# Nanobody variants against a predicted URI-domain endonuclease

Target, a predicted URI-domain endonuclease from Pseudomonadota: MPAPTQCTAPWFVYILRCADGTLYTGITTDLPRRLIEHNETPRGARYTRPRRPVRLVYAEGHQDRAEASRREYALKALSRSAKEALIQQNSSSSDW

Starting nanobody: EVQLVESGGGVVQPGGSLRLSCAASGFTDSFNSMYWYRQAAGIERELIASIPNDGGTDYADSVKGRFTISRDNSENTMYLQMNSLRAEDTGLYYCVKAILRRGTRVSIKSVWGQGTLVTVSS

The predicted pose of the binder on its target:
Amino acid sequence: MPAPTQCTAPWFVYILRCADGTLYTGITTDLPRRLIEHNETPRGARYTRPRRPVRLVYAEGHQDRAEASRREYALKALSRSAKEALIQQNSSSSDW
Amino acid sequence: EVQLVESGGGVVQPGGSLRLSCAASGFTDSFNSMYWYRQAAGIERELIASIPNDGGTDYADSVKGRFTISRDNSENTMYLQMNSLRAEDTGLYYCVKAILRRGTRVSIKSVWGQGTLVTVSS
Repeated sequence: MPAPTQCTAPWFVYILRCADGTLYTGITTDLPRRLIEHNETPRGARYTRPRRPVRLVYAEGHQDRAEASRREYALKALSRSAKEALIQQNSSSSDW
Repeated sequence: EVQLVESGGGVVQPGGSLRLSCAASGFTDSFNSMYWYRQAAGIERELIASIPNDGGTDYADSVKGRFTISRDNSENTMYLQMNSLRAEDTGLYYCVKAILRRGTRVSIKSVWGQGTLVTVSS
């Protein structure tokens, strides 16, 4: 097993704000790489590709894919105002 | 504070090989995902290779099969072996490390080296 201060790559559930102001929710094990894919490569999502640039506004970590997926579903079901409140209380950022 | 220094760039003929190195210092965490980018003049930077802690390397389609990323943890050094070089591989090559702070507010900072120049010309 690796050193005790770091485990294998954990899952993230994240929210992006798109150029048109809409929000996108997804999951990943490599948050910086996924953000780059959304903005810079053909491997971005169909939703975000025409809405570039996108920026990270929220993220949270989970130990496995099943938990991340359940949380992703729950976040997608929130109203826009509930998502904005969540973002405001726990905002995330990237300078990538 | 994390610092990254690239080396190994130079001039090479098409079909040739180069090995780039990225020496990292100031590491205090074990989140160890690192990346190689390249940037040709007048073009936006391109992510070409990544190596996460779990060793599951990944590559851009443009370099897959020709480039190999690796890491020597005993020397805190990442490498990029570049084979079968082509003119379109010419550019400034950067190593990059994410600094990921976890908690209620996740933040990602990037640390970039100064770059090492690779020129592929006949």

The site spans the target's helix from Leu31 to Glu40, strand residues Phe12 and Ala59, and the tail ending at Trp96. The binder's third variable loop, CDR3, pairs with that tail, while CDR1, CDR2 and the framework meet the helix. Numbering is sequential along each chain and follows no antibody scheme. All structures and binding outcomes are computed predictions rather than measurements. Each variant is made from the best design so far, the incumbent.

1. With serine 50 changed to threonine in CDR2, the binder is predicted to grip the target better, and becomes the incumbent. Ser50 hydrogen-bonds to target Arg33, whereas Thr50 has no stable contact. The benefit may be indirect: binder Tyr35 gains a hydrogen bond to the target's Arg33 backbone, and binder Tyr37 settles against target Glu40.

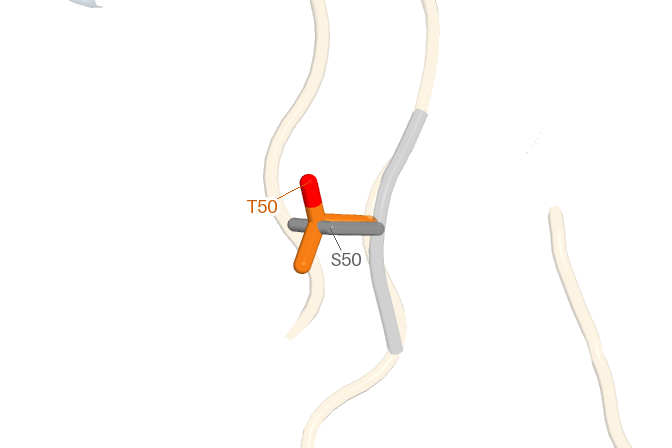
Serine 50 (gray, overlaid on the new pose) to threonine (orange), with no target residue (blue in other close-ups) near enough to draw. Dashes in these pictures mark polar contacts in a single prediction; only those that persist from model to model count as bonds in the text.

2. Computed against the incumbent, tyrosine 35 to glutamate in CDR1 is strongly negative for binding. Besides its hydrogen bond, Tyr35 lies against target Ile36 and Trp96. The variant has no reliable pose, plausibly because a charge replaces a ring beside hydrophobic residues.

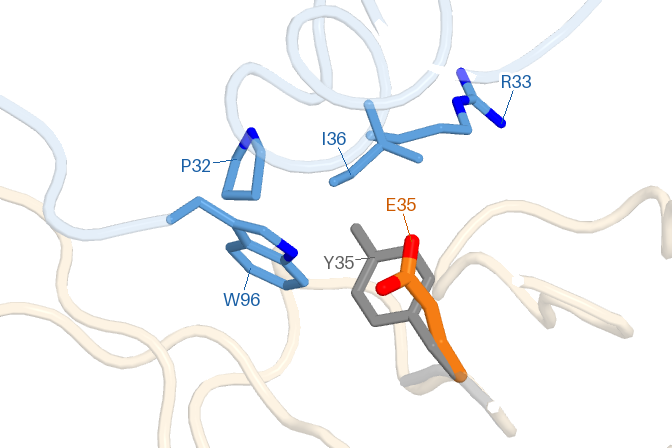
Tyrosine 35 to glutamate, overlaid on the earlier pose, with target Arg33, Ile36 and Trp96.

3. Modeling suggests that, upon changing serine 107 to proline in CDR3, the binder loses much of its affinity. Ser107 only grazes target Ser93, yet no dependable complex emerges. Proline may distort the backbone that its neighbours pair with the target's tail.

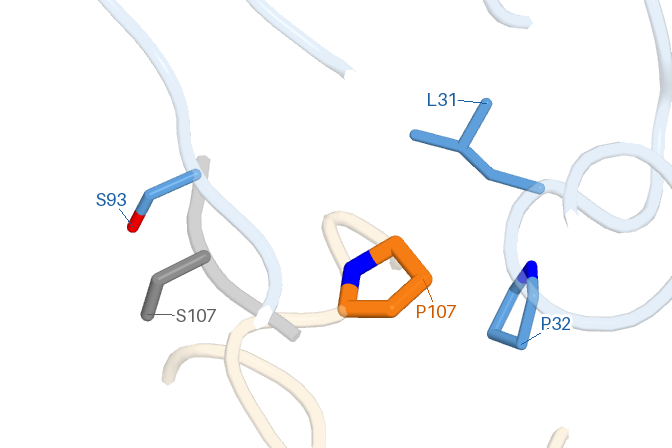
Serine 107 to proline, overlaid on the earlier pose, with target Leu31, Pro32 and Ser93.

4. Taken alone, the valine 106 to leucine variant in CDR3 is expected to bind about as tightly as the incumbent, which stays. Leucine keeps the contacts with target Ala59 and Ser93 and reaches Phe12, but drops a backbone hydrogen bond to Ser92, perhaps an even trade.

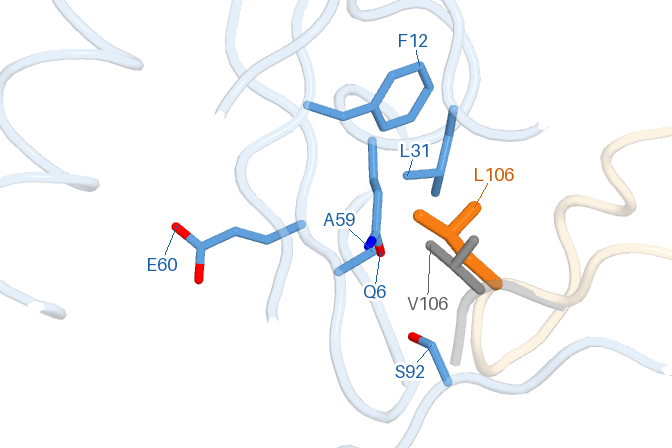
Valine 106 to leucine, with target Phe12, Ala59 and Ser92.

5. If isoleucine 108 in CDR3 is changed to leucine, the binder is predicted to bind less strongly. Backbone pairing with target Ser93 and Asp95 survives, but the side chain leaves target Leu31 and Leu56 for Trp96. Although binder Phe31 gains target Pro32, isoleucine's shape seems to fit this hydrophobic patch better.

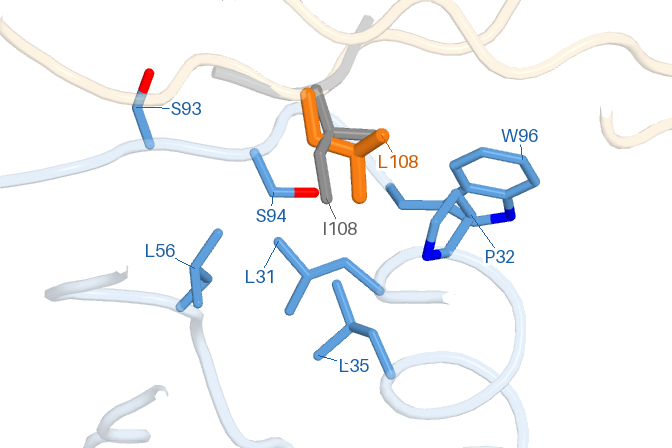
Isoleucine 108 to leucine, with target Leu31, Pro32, Leu56 and Trp96.

6. Introduced into the incumbent, valine 96 to tyrosine produces a large loss in predicted binding. Binder Val96, at the base of CDR3, rests against target Trp96. The variant cannot be placed with confidence, suggesting too little room for the ring.

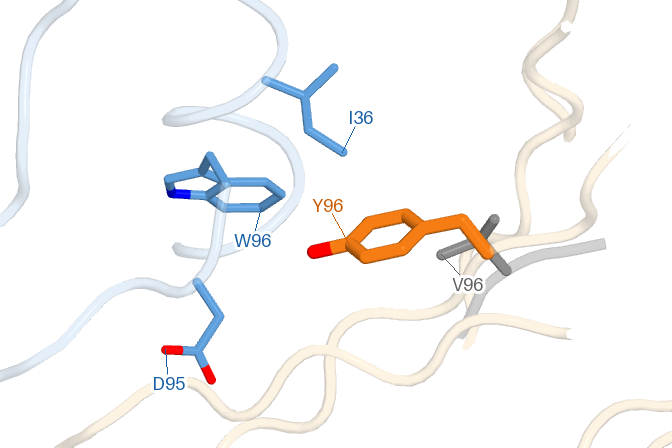
Valine 96 to tyrosine, with target Ile36, Asp95 and Trp96.

7. With valine 106 changed to glutamate, the modelled binder grips the target far worse. No trustworthy pose remains. Valine and leucine both sit against target Ala59, so this position probably needs a nonpolar side chain.

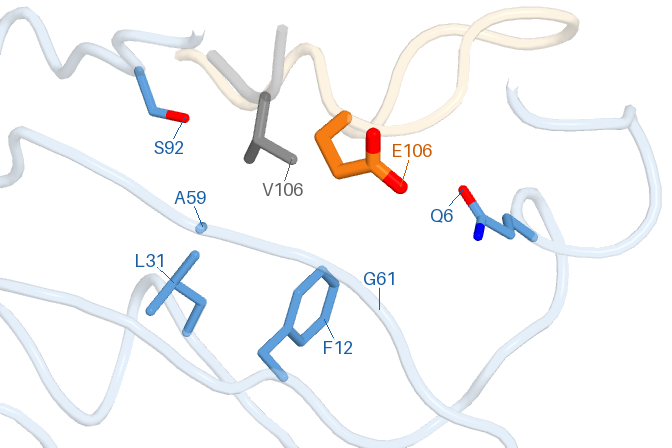
Valine 106 to glutamate, overlaid on the earlier pose, with target Phe12, Leu31 and Ala59.

8. The computed outcome of serine 110 to histidine in CDR3 is negative for binding. Histidine keeps the backbone hydrogen bond to target Asp95 and the contact with Trp96, but lacks serine's side-chain bond to Asp95. Binder Tyr35 and Tyr37 also lose target Trp96, so the ring may unsettle the tail.

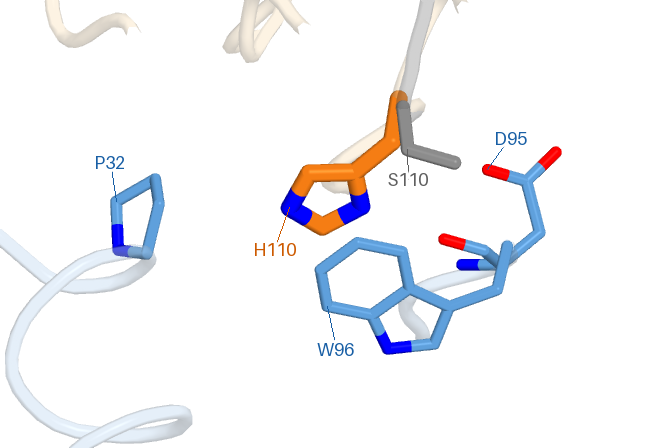
Serine 110 to histidine, with target Pro32, Asp95 and Trp96.

9. Modeling suggests that isoleucine 108 to tryptophan costs the binder a great deal of affinity. Isoleucine nestles among target Leu31, Pro32 and Leu56. The variant finds no convincing pose, likely because the indole is too bulky for that space.

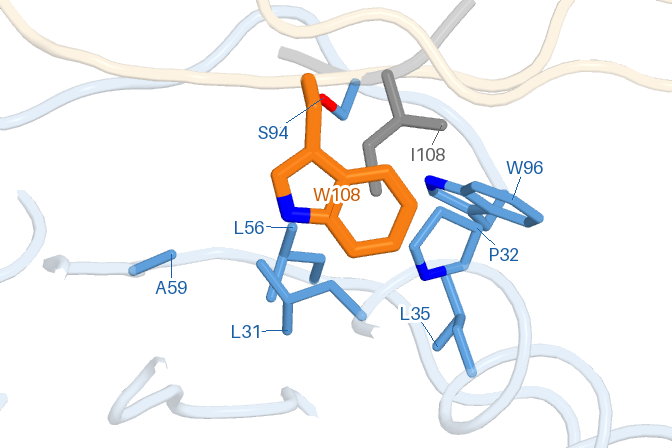
Isoleucine 108 to tryptophan, with target Leu31, Pro32, Leu35 and Leu56.

10. Taken alone, the isoleucine 108 to threonine variant is expected to bind far less tightly than the incumbent. Its placement is also uncertain. Threonine branches like isoleucine but is smaller and polar, so branching alone appears insufficient against the target's leucines.

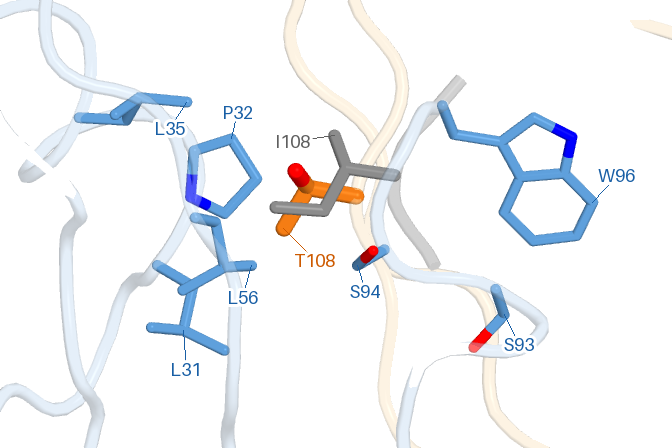
Isoleucine 108 to threonine, with target Leu31, Pro32, Leu35 and Leu56.

11. If alanine 98 in CDR3 is changed to phenylalanine, predicted binding is about as strong, and the incumbent stays. The ring adds target Ile36 to alanine's Pro32 and Trp96 contacts, and binder Leu100 gains target Leu31. Binder Tyr35, Tyr37 and Val96 all lose target Trp96, which may cancel the gains.

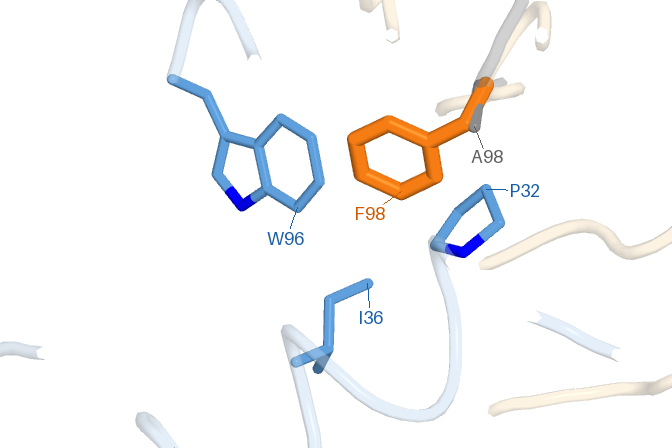
Alanine 98 to phenylalanine, with target Pro32, Ile36 and Trp96.

12. Introduced into the incumbent, serine 110 to lysine produces a gain in predicted binding and is carried forward. Like histidine, lysine gives up the side-chain bond to target Asp95, but it stretches along target Ile36 and Trp96 to form a salt bridge with Glu40. Binder Leu100 also gains target Leu31 and Pro32. These additions apparently outweigh hydrogen bonds lost by binder Ser33 and Tyr35.

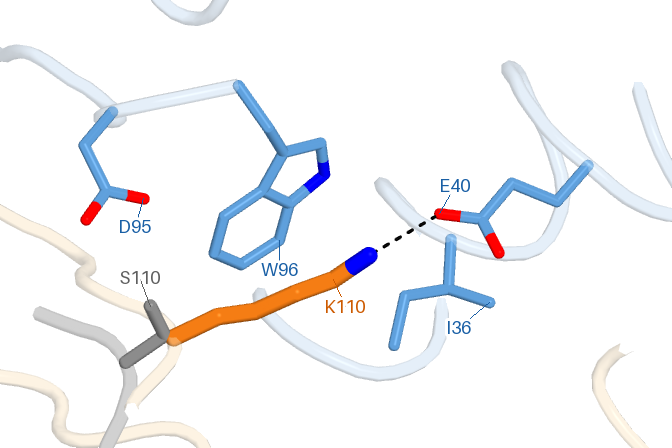
Serine 110 to lysine, with target Ile36, Glu40, Asp95 and Trp96.

13. Modeling suggests that, upon changing serine 33 to threonine in CDR1, the binder gains affinity, making this the incumbent. Serine merely brushes target Pro32, and threonine Asp30 and Arg33. The gain may come through binder Phe31, which now meets target Phe12, Asp30 and Pro32, even as binder Asn53 releases target Asp30.

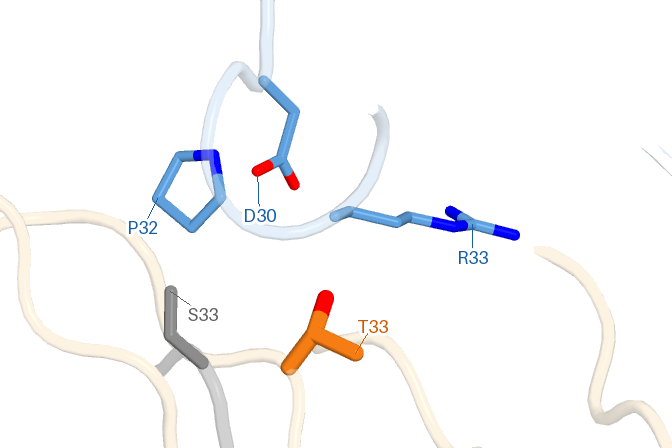
Serine 33 to threonine, with target Asp30, Pro32 and Arg33.

14. With tyrosine 35 changed to phenylalanine, the binder is predicted to grip the target worse. Both rings touch target Ile36, and binder Thr33 even gains contacts with target Asp30 and Pro32. The contacts do not explain the cost of removing the hydroxyl.

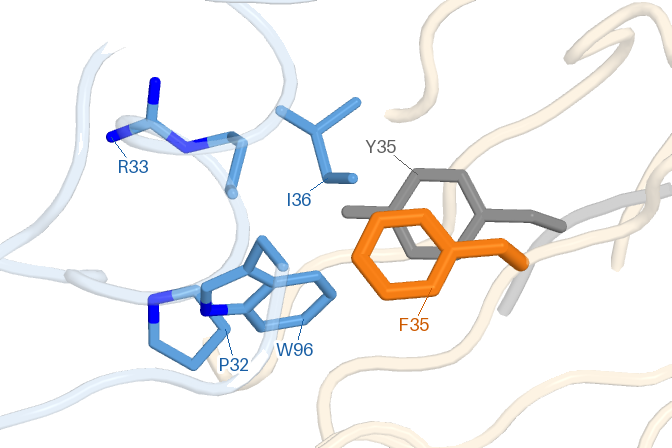
Tyrosine 35 to phenylalanine, with target Pro32, Arg33, Ile36 and Trp96.

15. Computed against the present incumbent, alanine 98 to phenylalanine is strongly negative for binding. The ring presses on target Pro32, Ile36 and Trp96, which alanine now only skims. Binder Lys110 loses target Ile36 and Asp95, and binder Leu100 loses target Leu31. Neutral in variant 11, the ring may now compete with lysine for space.

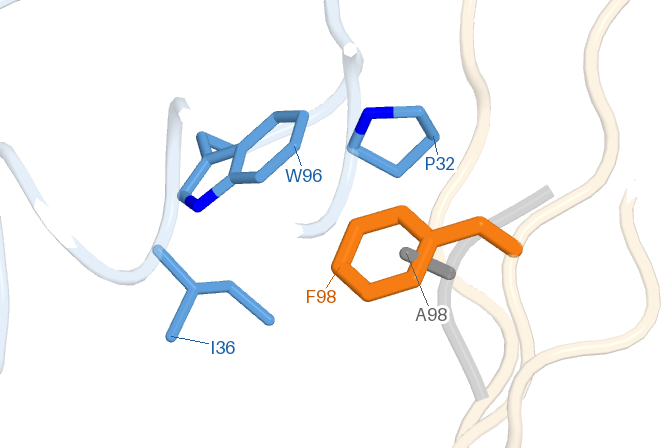
Alanine 98 to phenylalanine, with target Pro32, Ile36 and Trp96.

16. Taken alone, the arginine 102 to isoleucine variant in CDR3 is expected to bind less tightly. Arginine hydrogen-bonds to target Thr8 and the Ala9 backbone and leans on Phe12. Isoleucine's side chain cannot donate hydrogen bonds and holds no lasting contact. Backbone bonds to target Ser92 and Asp95 also disappear.

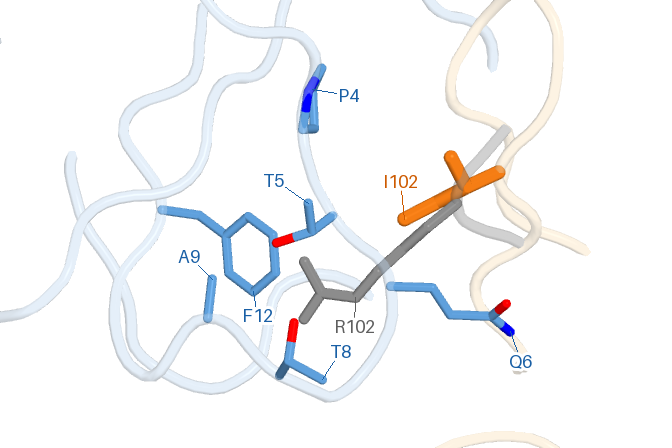
Arginine 102 to isoleucine, with target Thr8, Ala9 and Phe12.

17. If arginine 102 is changed to leucine, the binder is predicted to bind far less strongly. Leucine likewise keeps none of arginine's contacts, while binder Leu100 and Arg105 lose target Leu31 and Asn90, respectively. Why it fares worse than isoleucine is unclear.

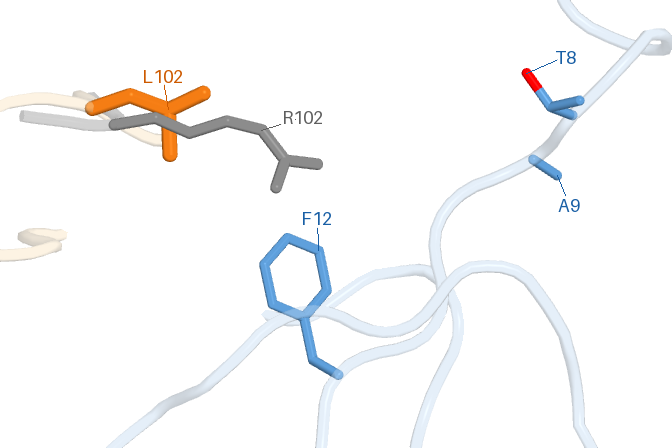
Arginine 102 to leucine, with target Thr8, Ala9 and Phe12.

18. Introduced into the incumbent, aspartate 58 to glutamate in CDR2 produces essentially no net change in predicted binding and is not kept. Both form a salt bridge with target Arg43, and glutamate's extra packing there seems to add little.

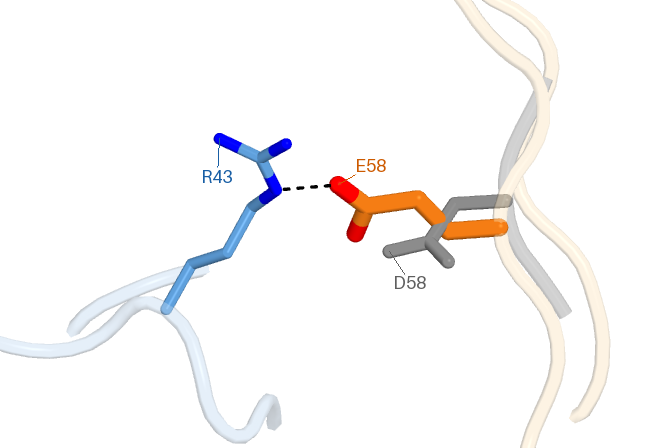
Aspartate 58 to glutamate, with target Arg43.

19. With arginine 102 changed to asparagine, the modelled binder grips the target worse. Asparagine scarcely reaches target Phe12 and misses Thr8 and Ala9, and binder Val106 loses its bond to target Ser92. Polarity without arginine's length and charge appears inadequate.

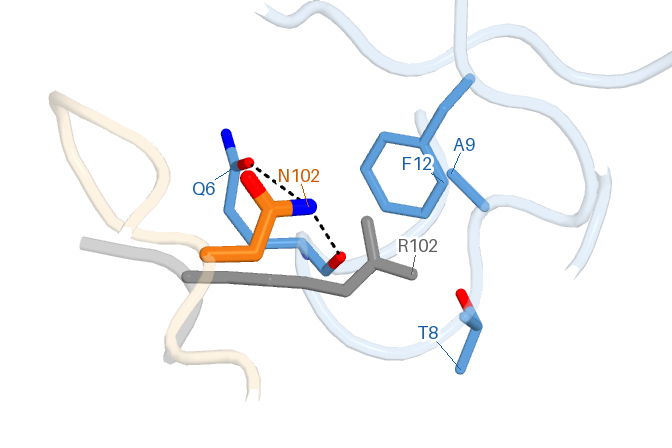
Arginine 102 to asparagine, with target Thr8, Ala9 and Phe12.

The best design is variant 13, which carries Thr33, Thr50 and Lys110 and is predicted to bind far better than the start.

Its sequence: EVQLVESGGGVVQPGGSLRLSCAASGFTDSFNTMYWYRQAAGIERELIATIPNDGGTDYADSVKGRFTISRDNSENTMYLQMNSLRAEDTGLYYCVKAILRRGTRVSIKKVWGQGTLVTVSS

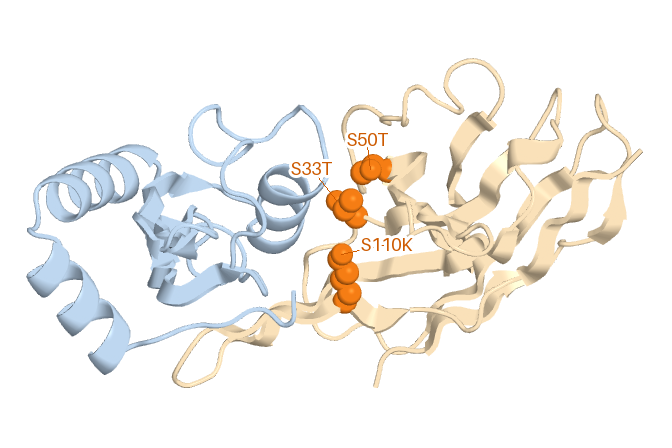
The final complex, with the target pale blue, the binder pale orange and side chains that differ from the start as orange spheres.

Against this target, the predictions favor a CDR3 whose backbone pairs with the target's Ser93 and Asp95 while its side chains cover the neighbouring hydrophobic surface. Binder position 108 does best with isoleucine against target Leu31, Pro32 and Leu56, while 106 accepts valine or leucine. Two long, basic binder residues flank this core: Arg102 reaches target Thr8, Ala9 and Phe12, and Lys110 crosses target Ile36 to Glu40.

Elsewhere on the binder, the predictions favor tyrosine at 35, either acidic residue at 58, and threonine at 33 and 50, where the benefit seems to come through other residues. They disfavor glutamate at 35 or 106, phenylalanine at 35, proline at 107, histidine at 110, and every replacement tried at 102 and 108. Added bulk also fares poorly in the models, as with tyrosine at 96, or phenylalanine at 98 once Lys110 and Thr33 are present.